A minibinder for a RimI-like acetylase from Mesorhizobium

A tryptophan in one of the target's loops lies against the binder's tail, in a site lined with aromatic and acidic side chains. The target is a ribosomal protein S18 acetylase RimI-like enzyme from Mesorhizobium, and the binder is a 64-residue miniprotein. All structures and binding outcomes here are computed, not measured.

Target sequence: MAEDRIIVRRAQATDIPALKQVLQETFQGTWLPNITEGAAQRYVESDTGGRYVDQSWPEFAVAEIDGGVAGLIHWRADFIEALHVMASRQGQGVGRKLLSHAERAIAAAGFVQARLETDTFNLRSQTLYKAVGYVEKDRYPDDEWDSGFTTVLFEKRL

Starting binder: MSAFSRLMELMAEFGLFEGFRLRIRKLKKAAKEGDYSGISPEEREVLAFILEHEDEEDFFFYKA

Modelled complex:
Amino acid sequence: MAEDRIIVRRAQATDIPALKQVLQETFQGTWLPNITEGAAQRYVESDTGGRYVDQSWPEFAVAEIDGGVAGLIHWRADFIEALHVMASRQGQGVGRKLLSHAERAIAAAGFVQARLETDTFNLRSQTLYKAVGYVEKDRYPDDEWDSGFTTVLFEKRL
Amino acid sequence: MSAFSRLMELMAEFGLFEGFRLRIRKLKKAAKEGDYSGISPEEREVLAFILEHEDEEDFFFYKA
């Protein structure tokens, strides 16, 4: 039912404010309570989410519900770099539909698996990835964000 | 074309495109530690590109 109303499309420049809002919401709800004060300060001072959107938005797909952006996904090659759903839209199948979209594109490009990284404290996302067939393959320090925590690598054969 | 797109093309040309994020992580770690013993000539060219362009592009990976 709700998944039938979810429209996945390519991002447009007019989406930029909504894309930044999605990332700000997920940063505040998921990362900020868990990461070190220094990592949070670097994210805010550098405008990490805002710069990421400005640099990469043409590569995003978005999910719409009732004409509003509900979430975003970004992938390059066989790697899903971001999957984020607005808090008010979580639990409605948005993440699953965005993942399926990216996985089809990854397979069409000739890759035999999709890969992604998330954090050990992000239990909701790990539950989603496991439910749709991702398997944990590795763990290592989060050197990219220097968050003080551990990154989990998930992979799924396509 | 962004530096990130040019990096992806270079990695594709060298046949390093599958698992590219993990390869970039390996290369950045090698540079940080100064230990290139497990780095192929092609991977050294990728790393050289990353280092040459890091002032223009941070080659940042977000989180899923």
């Amino acid at each position: 039912m709700a998944e039938d109303r979810i429209i996945v499309r390519r991002a447009q420049a007019t989406d930029i404010p909504a894309l930044k809002q999605v990332l700000q919401e997920t940063f505040q709800g998921t990362w900020l309570p868990n990461i070190t004060e220094g990592a949070a300060q670097r994210y805010v001072e550098s405008d990490t989410g805002g710069r990421y959107v400005d640099q990469s938005w043409p590569e995003f797909a978005v999910a719409e519900i009732d004409g509003g952006v509900a979430g975003l996904i970004h992938w390059r090659a066989d790697f899903i770099e971001a999957l984020h759903v607005m808090a008010s839209r979580q639990g409605q199948g948005v993440g699953r539909k965005l993942l399926s979209h990216a996985e089809r594109a990854i397979a069409a490009a000739g890759f035999v698996q999709a890969r992604l990284e998330t954090d050990t404290f992000n239990l909701r996302s790990q539950t989603l990835y496991k439910a749709v067939g991702y398997v944990e393959k590795d763990r290592y320090p989060d050197d990219e964000w220097d968050s003080g925590f551990t990154t989990v690598l998930f992979e799924k054969r396509l | 074309m962004s530096a990130f797109s040019r990096l992806m093309e270079l990695m594709a040309e060298f046949g390093l495109f599958e698992g590219f994020r993990l390869r970039i992580r390996k290369l950045k770690k090698a540079a940080k530690e100064g230990d290139y013993s497990g780095i192929s000539p092609e991977e050294r060219e990728v790393l050289a590109f990353i280092l040459e362009h890091e002032d223009e592009e941070d080659f940042f990976f977000y989180k899923a």

Every change is made in the binder, and each mutant is compared with the baseline, the best design up to that point.

Imagine a mutant that differs from the starting binder only by Y62->F. How would its affinity compare? It is predicted to be lower. In the binder's tail, Y62 nestles among target L23, Y43, Y52, A82, H84 and W145 and hydrogen-bonds to Y43. Phenylalanine lacks the hydroxyl for that bond, a plausible cause, though the mutant cannot be placed reliably on the target.

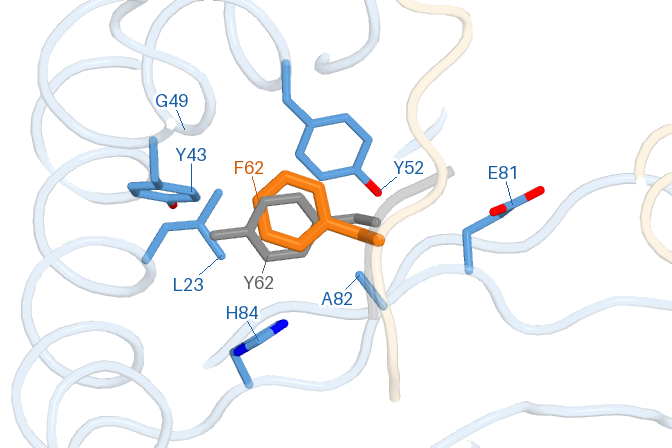
Y62->F, with the old side chain gray, the new one orange, and target residues including L23, Y43 and H84 blue. The close-ups each come from a single predicted structure, whose polar contacts are dashed; a bond that most other predictions lack is treated as absent in the text.

Does the F17->L mutant bind less well than the baseline? No, it is predicted to bind far better. Either side chain at this loop position rests against target A77 and F111, while binder L22 gains contact with target F79. The smaller leucine may let the neighboring helix settle, but the contacts hardly explain so large a gain. This mutant becomes the baseline.

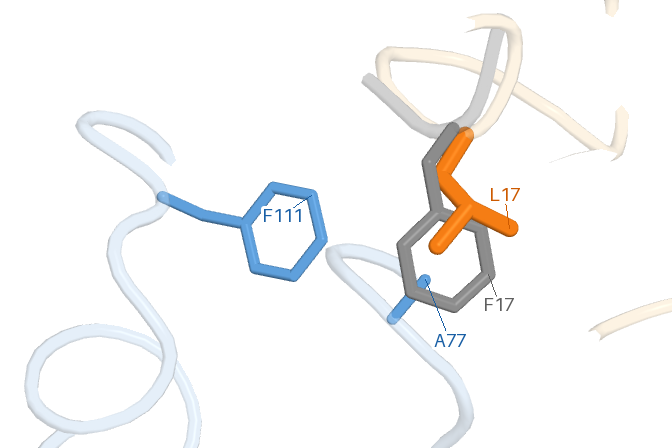
F17->L beside target A77 and F111.

What happens to binding with F60->Q? It is expected to stay about the same. The tail's F60 lies against target T48, Y52 and W145, whereas glutamine only grazes the surface. The ring appears dispensable, perhaps because small gains elsewhere compensate. The baseline keeps F60.

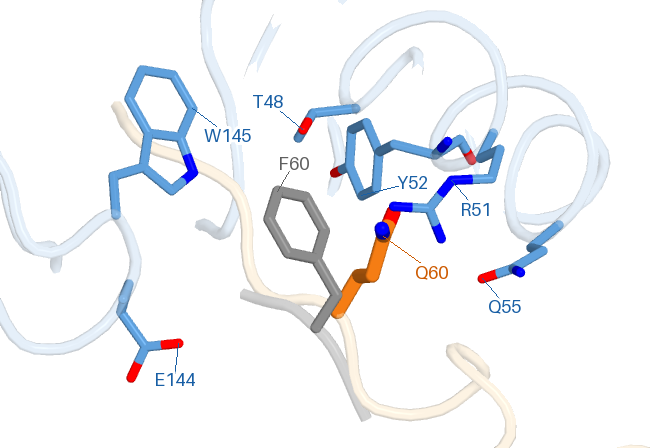
F60->Q with target residues including T48, Y52 and W145.

Suppose the only change is K63->Q. How would affinity compare? Predicted affinity is lower. The tail's K63 lies against target W31 and W145 and forms salt bridges with D119 and D142. Glutamine gives these up and bonds to the backbone of target E117, apparently a poor trade for a positive charge in this acidic patch.

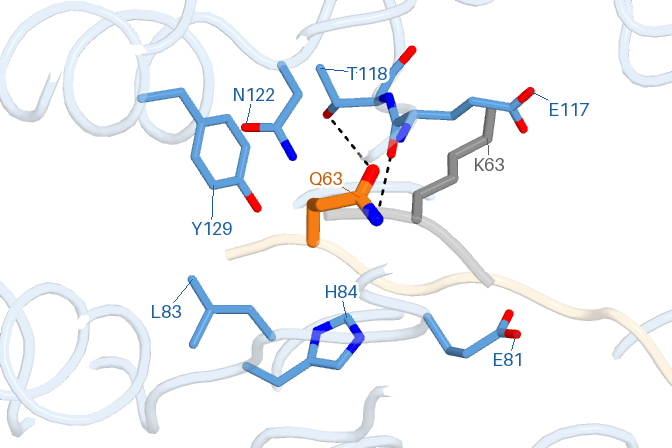
K63->Q near target H84, E117 and T118, with the old binder overlaid on the new pose.

Does F20->H weaken binding? No, modelled binding improves. In the binder's second helix, F20 touches target R76, A77 and F79. Histidine stays against R76 and F79 and adds hydrogen bonds to target E81 and the R76 backbone. A polar ring seems to suit this partly charged surface, and H20 is carried forward.

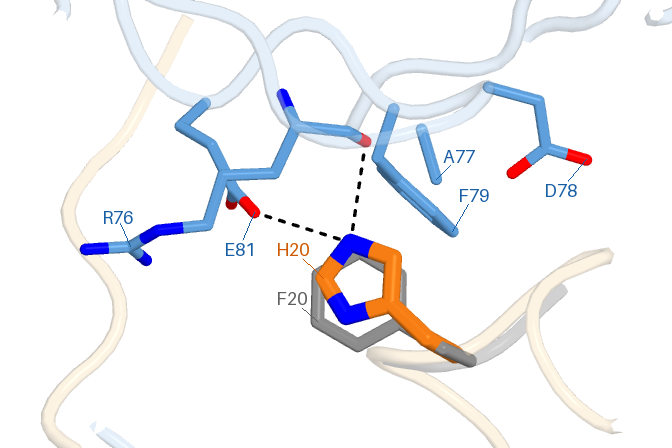
F20->H among target residues including R76, F79 and E81.

What happens when E57->R and F61->M come together? Predicted binding goes up. In the loop leading into the tail, E57 only brushes target Q55, while arginine lies along target R51 and makes a backbone hydrogen bond with it, despite their like charges. Methionine keeps the contact of F61 with target E144 and its backbone bond to W145, but loses the E81 contact and the backbone bond to E144. This mutant alone cannot divide the credit, and both changes join the baseline.

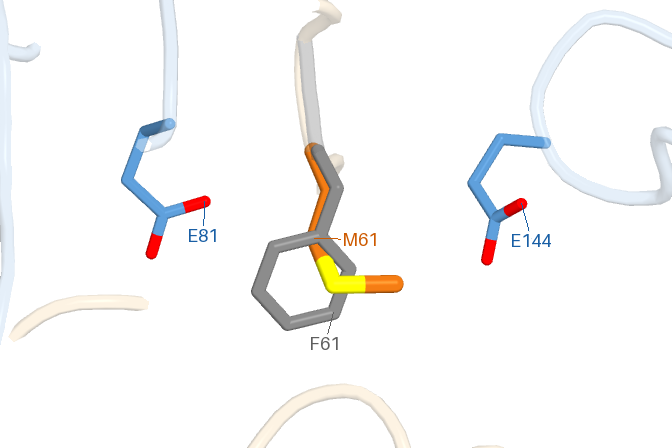
F61->M beside target E81 and E144.

Picture this baseline with K63->M. How would its affinity compare? It is computed to be far lower, and no dependable bound structure emerges. Methionine has much of lysine's length but no charge, so the likely cost is the salt bridges to target D119 and D142.

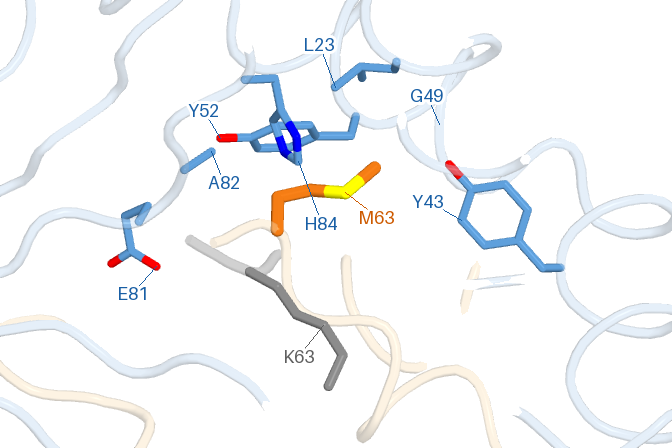
K63->M with target residues including Y43, E81 and H84.

Does the reversal M61->F bind less well than the baseline? Yes, according to the prediction. Both residues touch target E144 and make a backbone bond to W145, so local contacts do not explain the difference. The ring may disturb other parts of the interface, since binder R57 loses its bond to target R51 and binder R25 leaves target Y140. With its benefit now isolated, M61 stays.

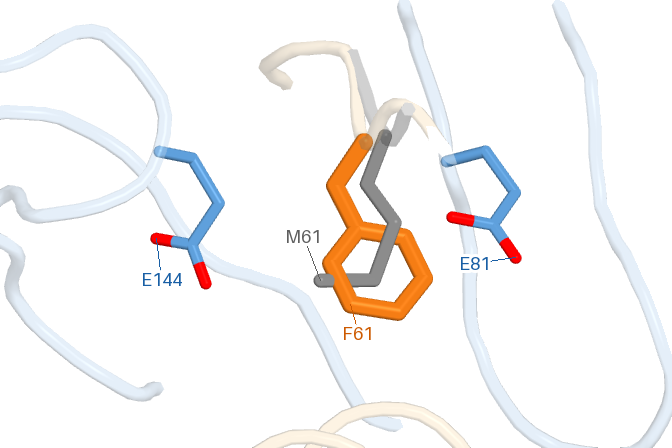
M61->F beside target E81 and E144.

What do S5->D and R57->E together do to binding? It is expected to go down. In the first helix, S5 has little contact with the target, while aspartate pairs with target R76 but also approaches the negative E59. Glutamate at 57 nearly loses touch with target R51, and binder D58 loses its backbone bond to target Q55. Either change could be responsible.

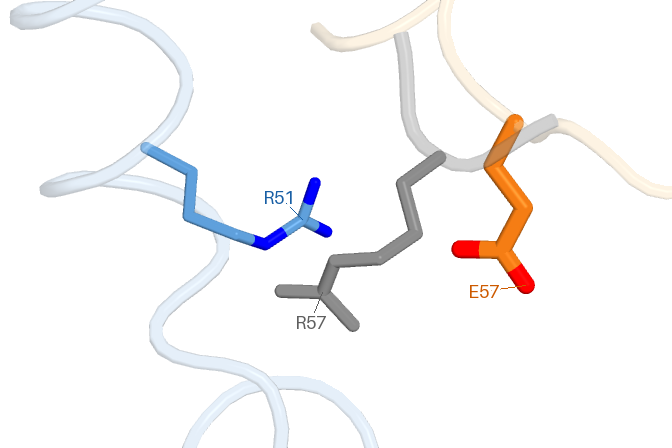
R57->E near target R51, with the old binder overlaid on the new pose.

How would affinity compare with E18->W alone? It is predicted to fall. The loop residue E18 forms a salt bridge with target R115, although it also sits near the negative D78. Tryptophan leans on target F111 instead, which apparently does not repay the lost charge pair.

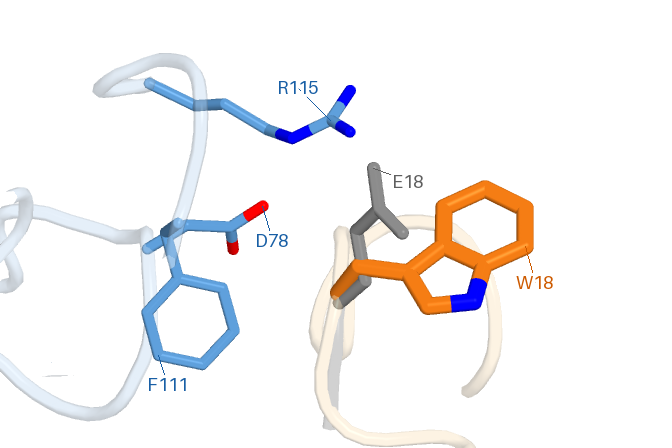
E18->W among target D78, F111 and R115.

Is D58->P a weaker binder than the baseline? Yes, as modelled. The loop residue D58 makes a backbone hydrogen bond to target Q55, whereas proline finds no lasting contact, and neighboring R57 loses its bond to target R51. Proline restricts the backbone and lacks an amide hydrogen, either of which could unsettle this loop.

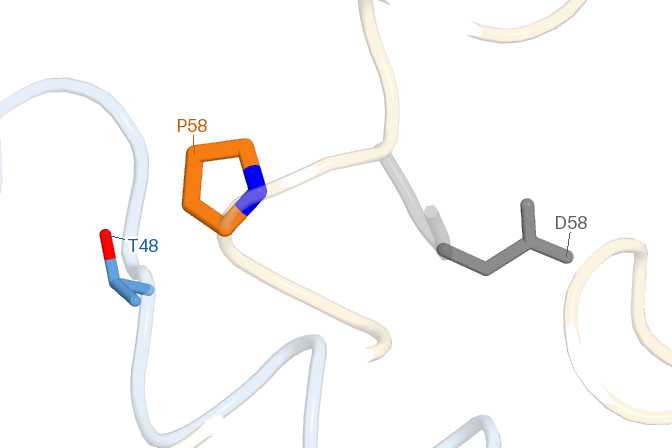
D58->P with target T48, the old binder overlaid on the new pose.

What happens to binding with R57->D? Computed binding goes down. Aspartate gains a salt bridge to target R51, but arginine's packing and backbone bond there disappear, as does the bond from binder D58 to target Q55. How the loop sits seems to matter more here than matching charges.

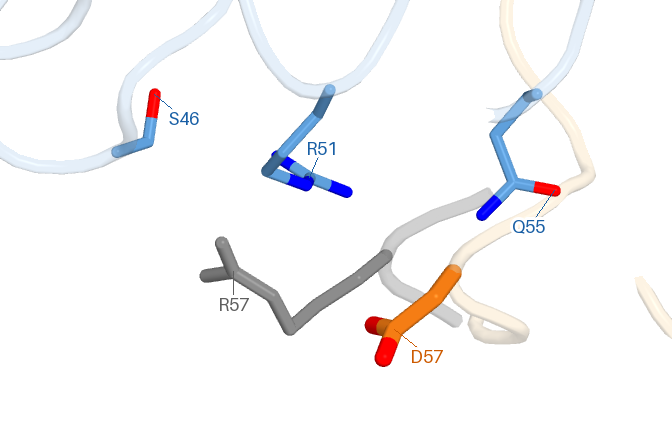
R57->D near target S46, R51 and Q55.

Imagine combining R21->F and A64->Y. How would affinity compare? It is predicted to be far lower, with no trustworthy placement on the target. In the baseline, R21 of the second helix forms salt bridges with target E81 and E117, and the terminal A64 tucks against target A82 and L116. Lost charge, crowding at the terminus or both could be to blame.

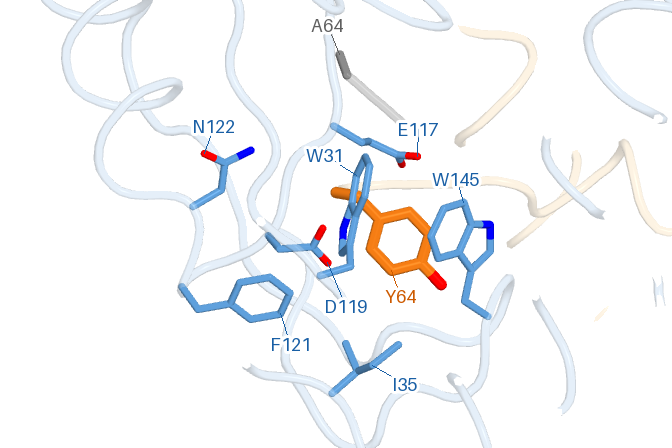
A64->Y near target W31, D119 and W145, with the mutant overlaid on the earlier design's pose.

Does a mutant with F4->I and K63->S bind less well? Yes, far less well by prediction. In the first helix, isoleucine touches target R76 just as phenylalanine does. Serine gives up lysine's salt bridges for contacts with target L83, N122 and Y129, and the binder shifts position. The other mutants at 63 make serine the likelier cause, though it is not tested alone.

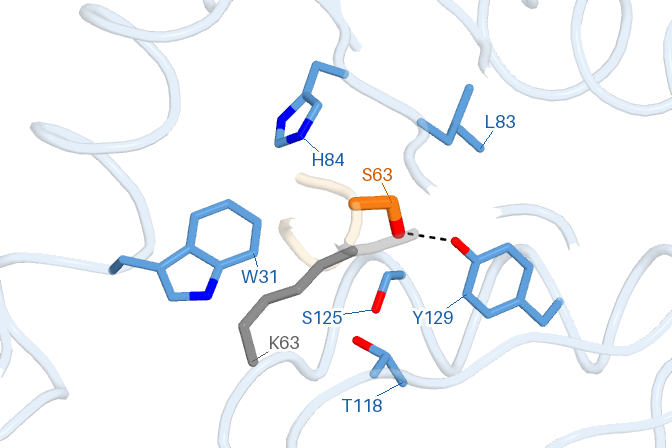
K63->S near target W31, L83 and Y129, with the old binder overlaid on the new pose.

What becomes of binding with E18->H and Y62->E? It is expected to drop sharply, and the bound arrangement is uncertain. The first change removes the charge that pairs with target R115, and the second substitutes an acid for the ring that fills a largely aromatic pocket. Their effects cannot be separated.

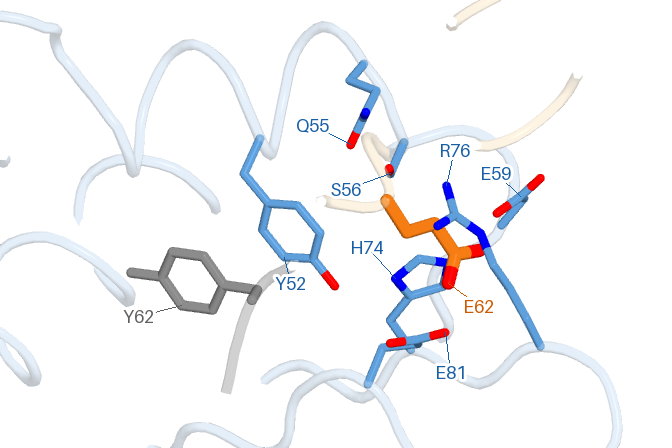
Y62->E near target Y52, R76 and E81, with the mutant overlaid on the earlier design's pose.

Consider Y62->F again, now on the current baseline. How would affinity compare? Modelled affinity is far lower. Phenylalanine still touches target L23 and Y43 and reaches W31, but loses the Y43 hydrogen bond and contact with T48, Y52, H84 and W145. Binder R57 and D58 also lose their backbone bonds to the target. The hydroxyl may hold the ring, and with it the tail, in place.

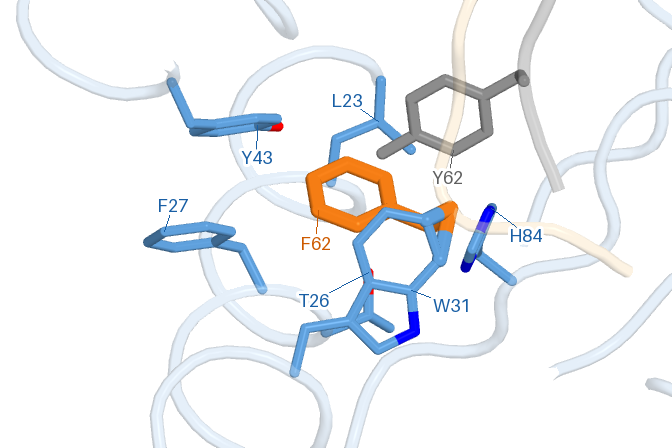
Y62->F near target L23, W31 and Y43, with the old binder overlaid on the new pose.

The best design overall carries F17->L, F20->H, E57->R and F61->M. It is predicted to bind far better than the start, and its interface is modelled with confidence.

Final binder: MSAFSRLMELMAEFGLLEGHRLRIRKLKKAAKEGDYSGISPEEREVLAFILEHEDERDFFMYKA

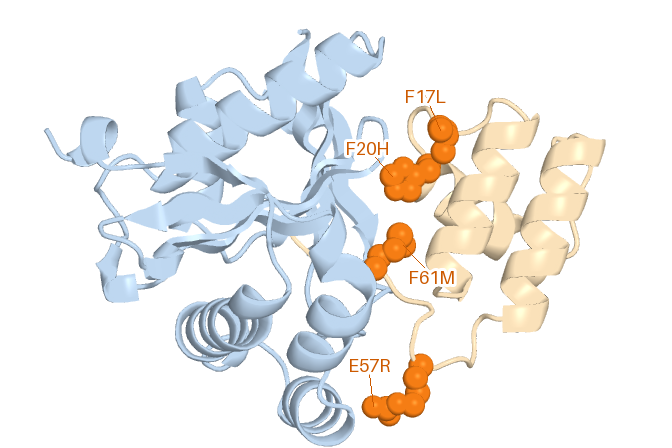
The final complex, with the target pale blue, the binder pale orange, and the side chains that differ from the start as orange spheres.

Against this target, the predictions favor a binder anchored by its tail, with tyrosine at 62 to fill the aromatic pocket and bond to target Y43, and lysine at 63 to reach target D119 and D142. Nearby, they prefer methionine to phenylalanine at 61 and arginine to aspartate at 57, while 60 accepts either phenylalanine or glutamine.

Around the second helix, they favor leucine at 17 against target A77, glutamate at 18 opposite target R115, and histidine at 20 bonding to target E81. Arginine at 21 and a small residue at 64 also look worth keeping, though they are only tested together. The predictions argue against removing the hydroxyl at 62 or the charge at 63, placing proline at 58, and trading the salt bridge at 18 for aromatic bulk.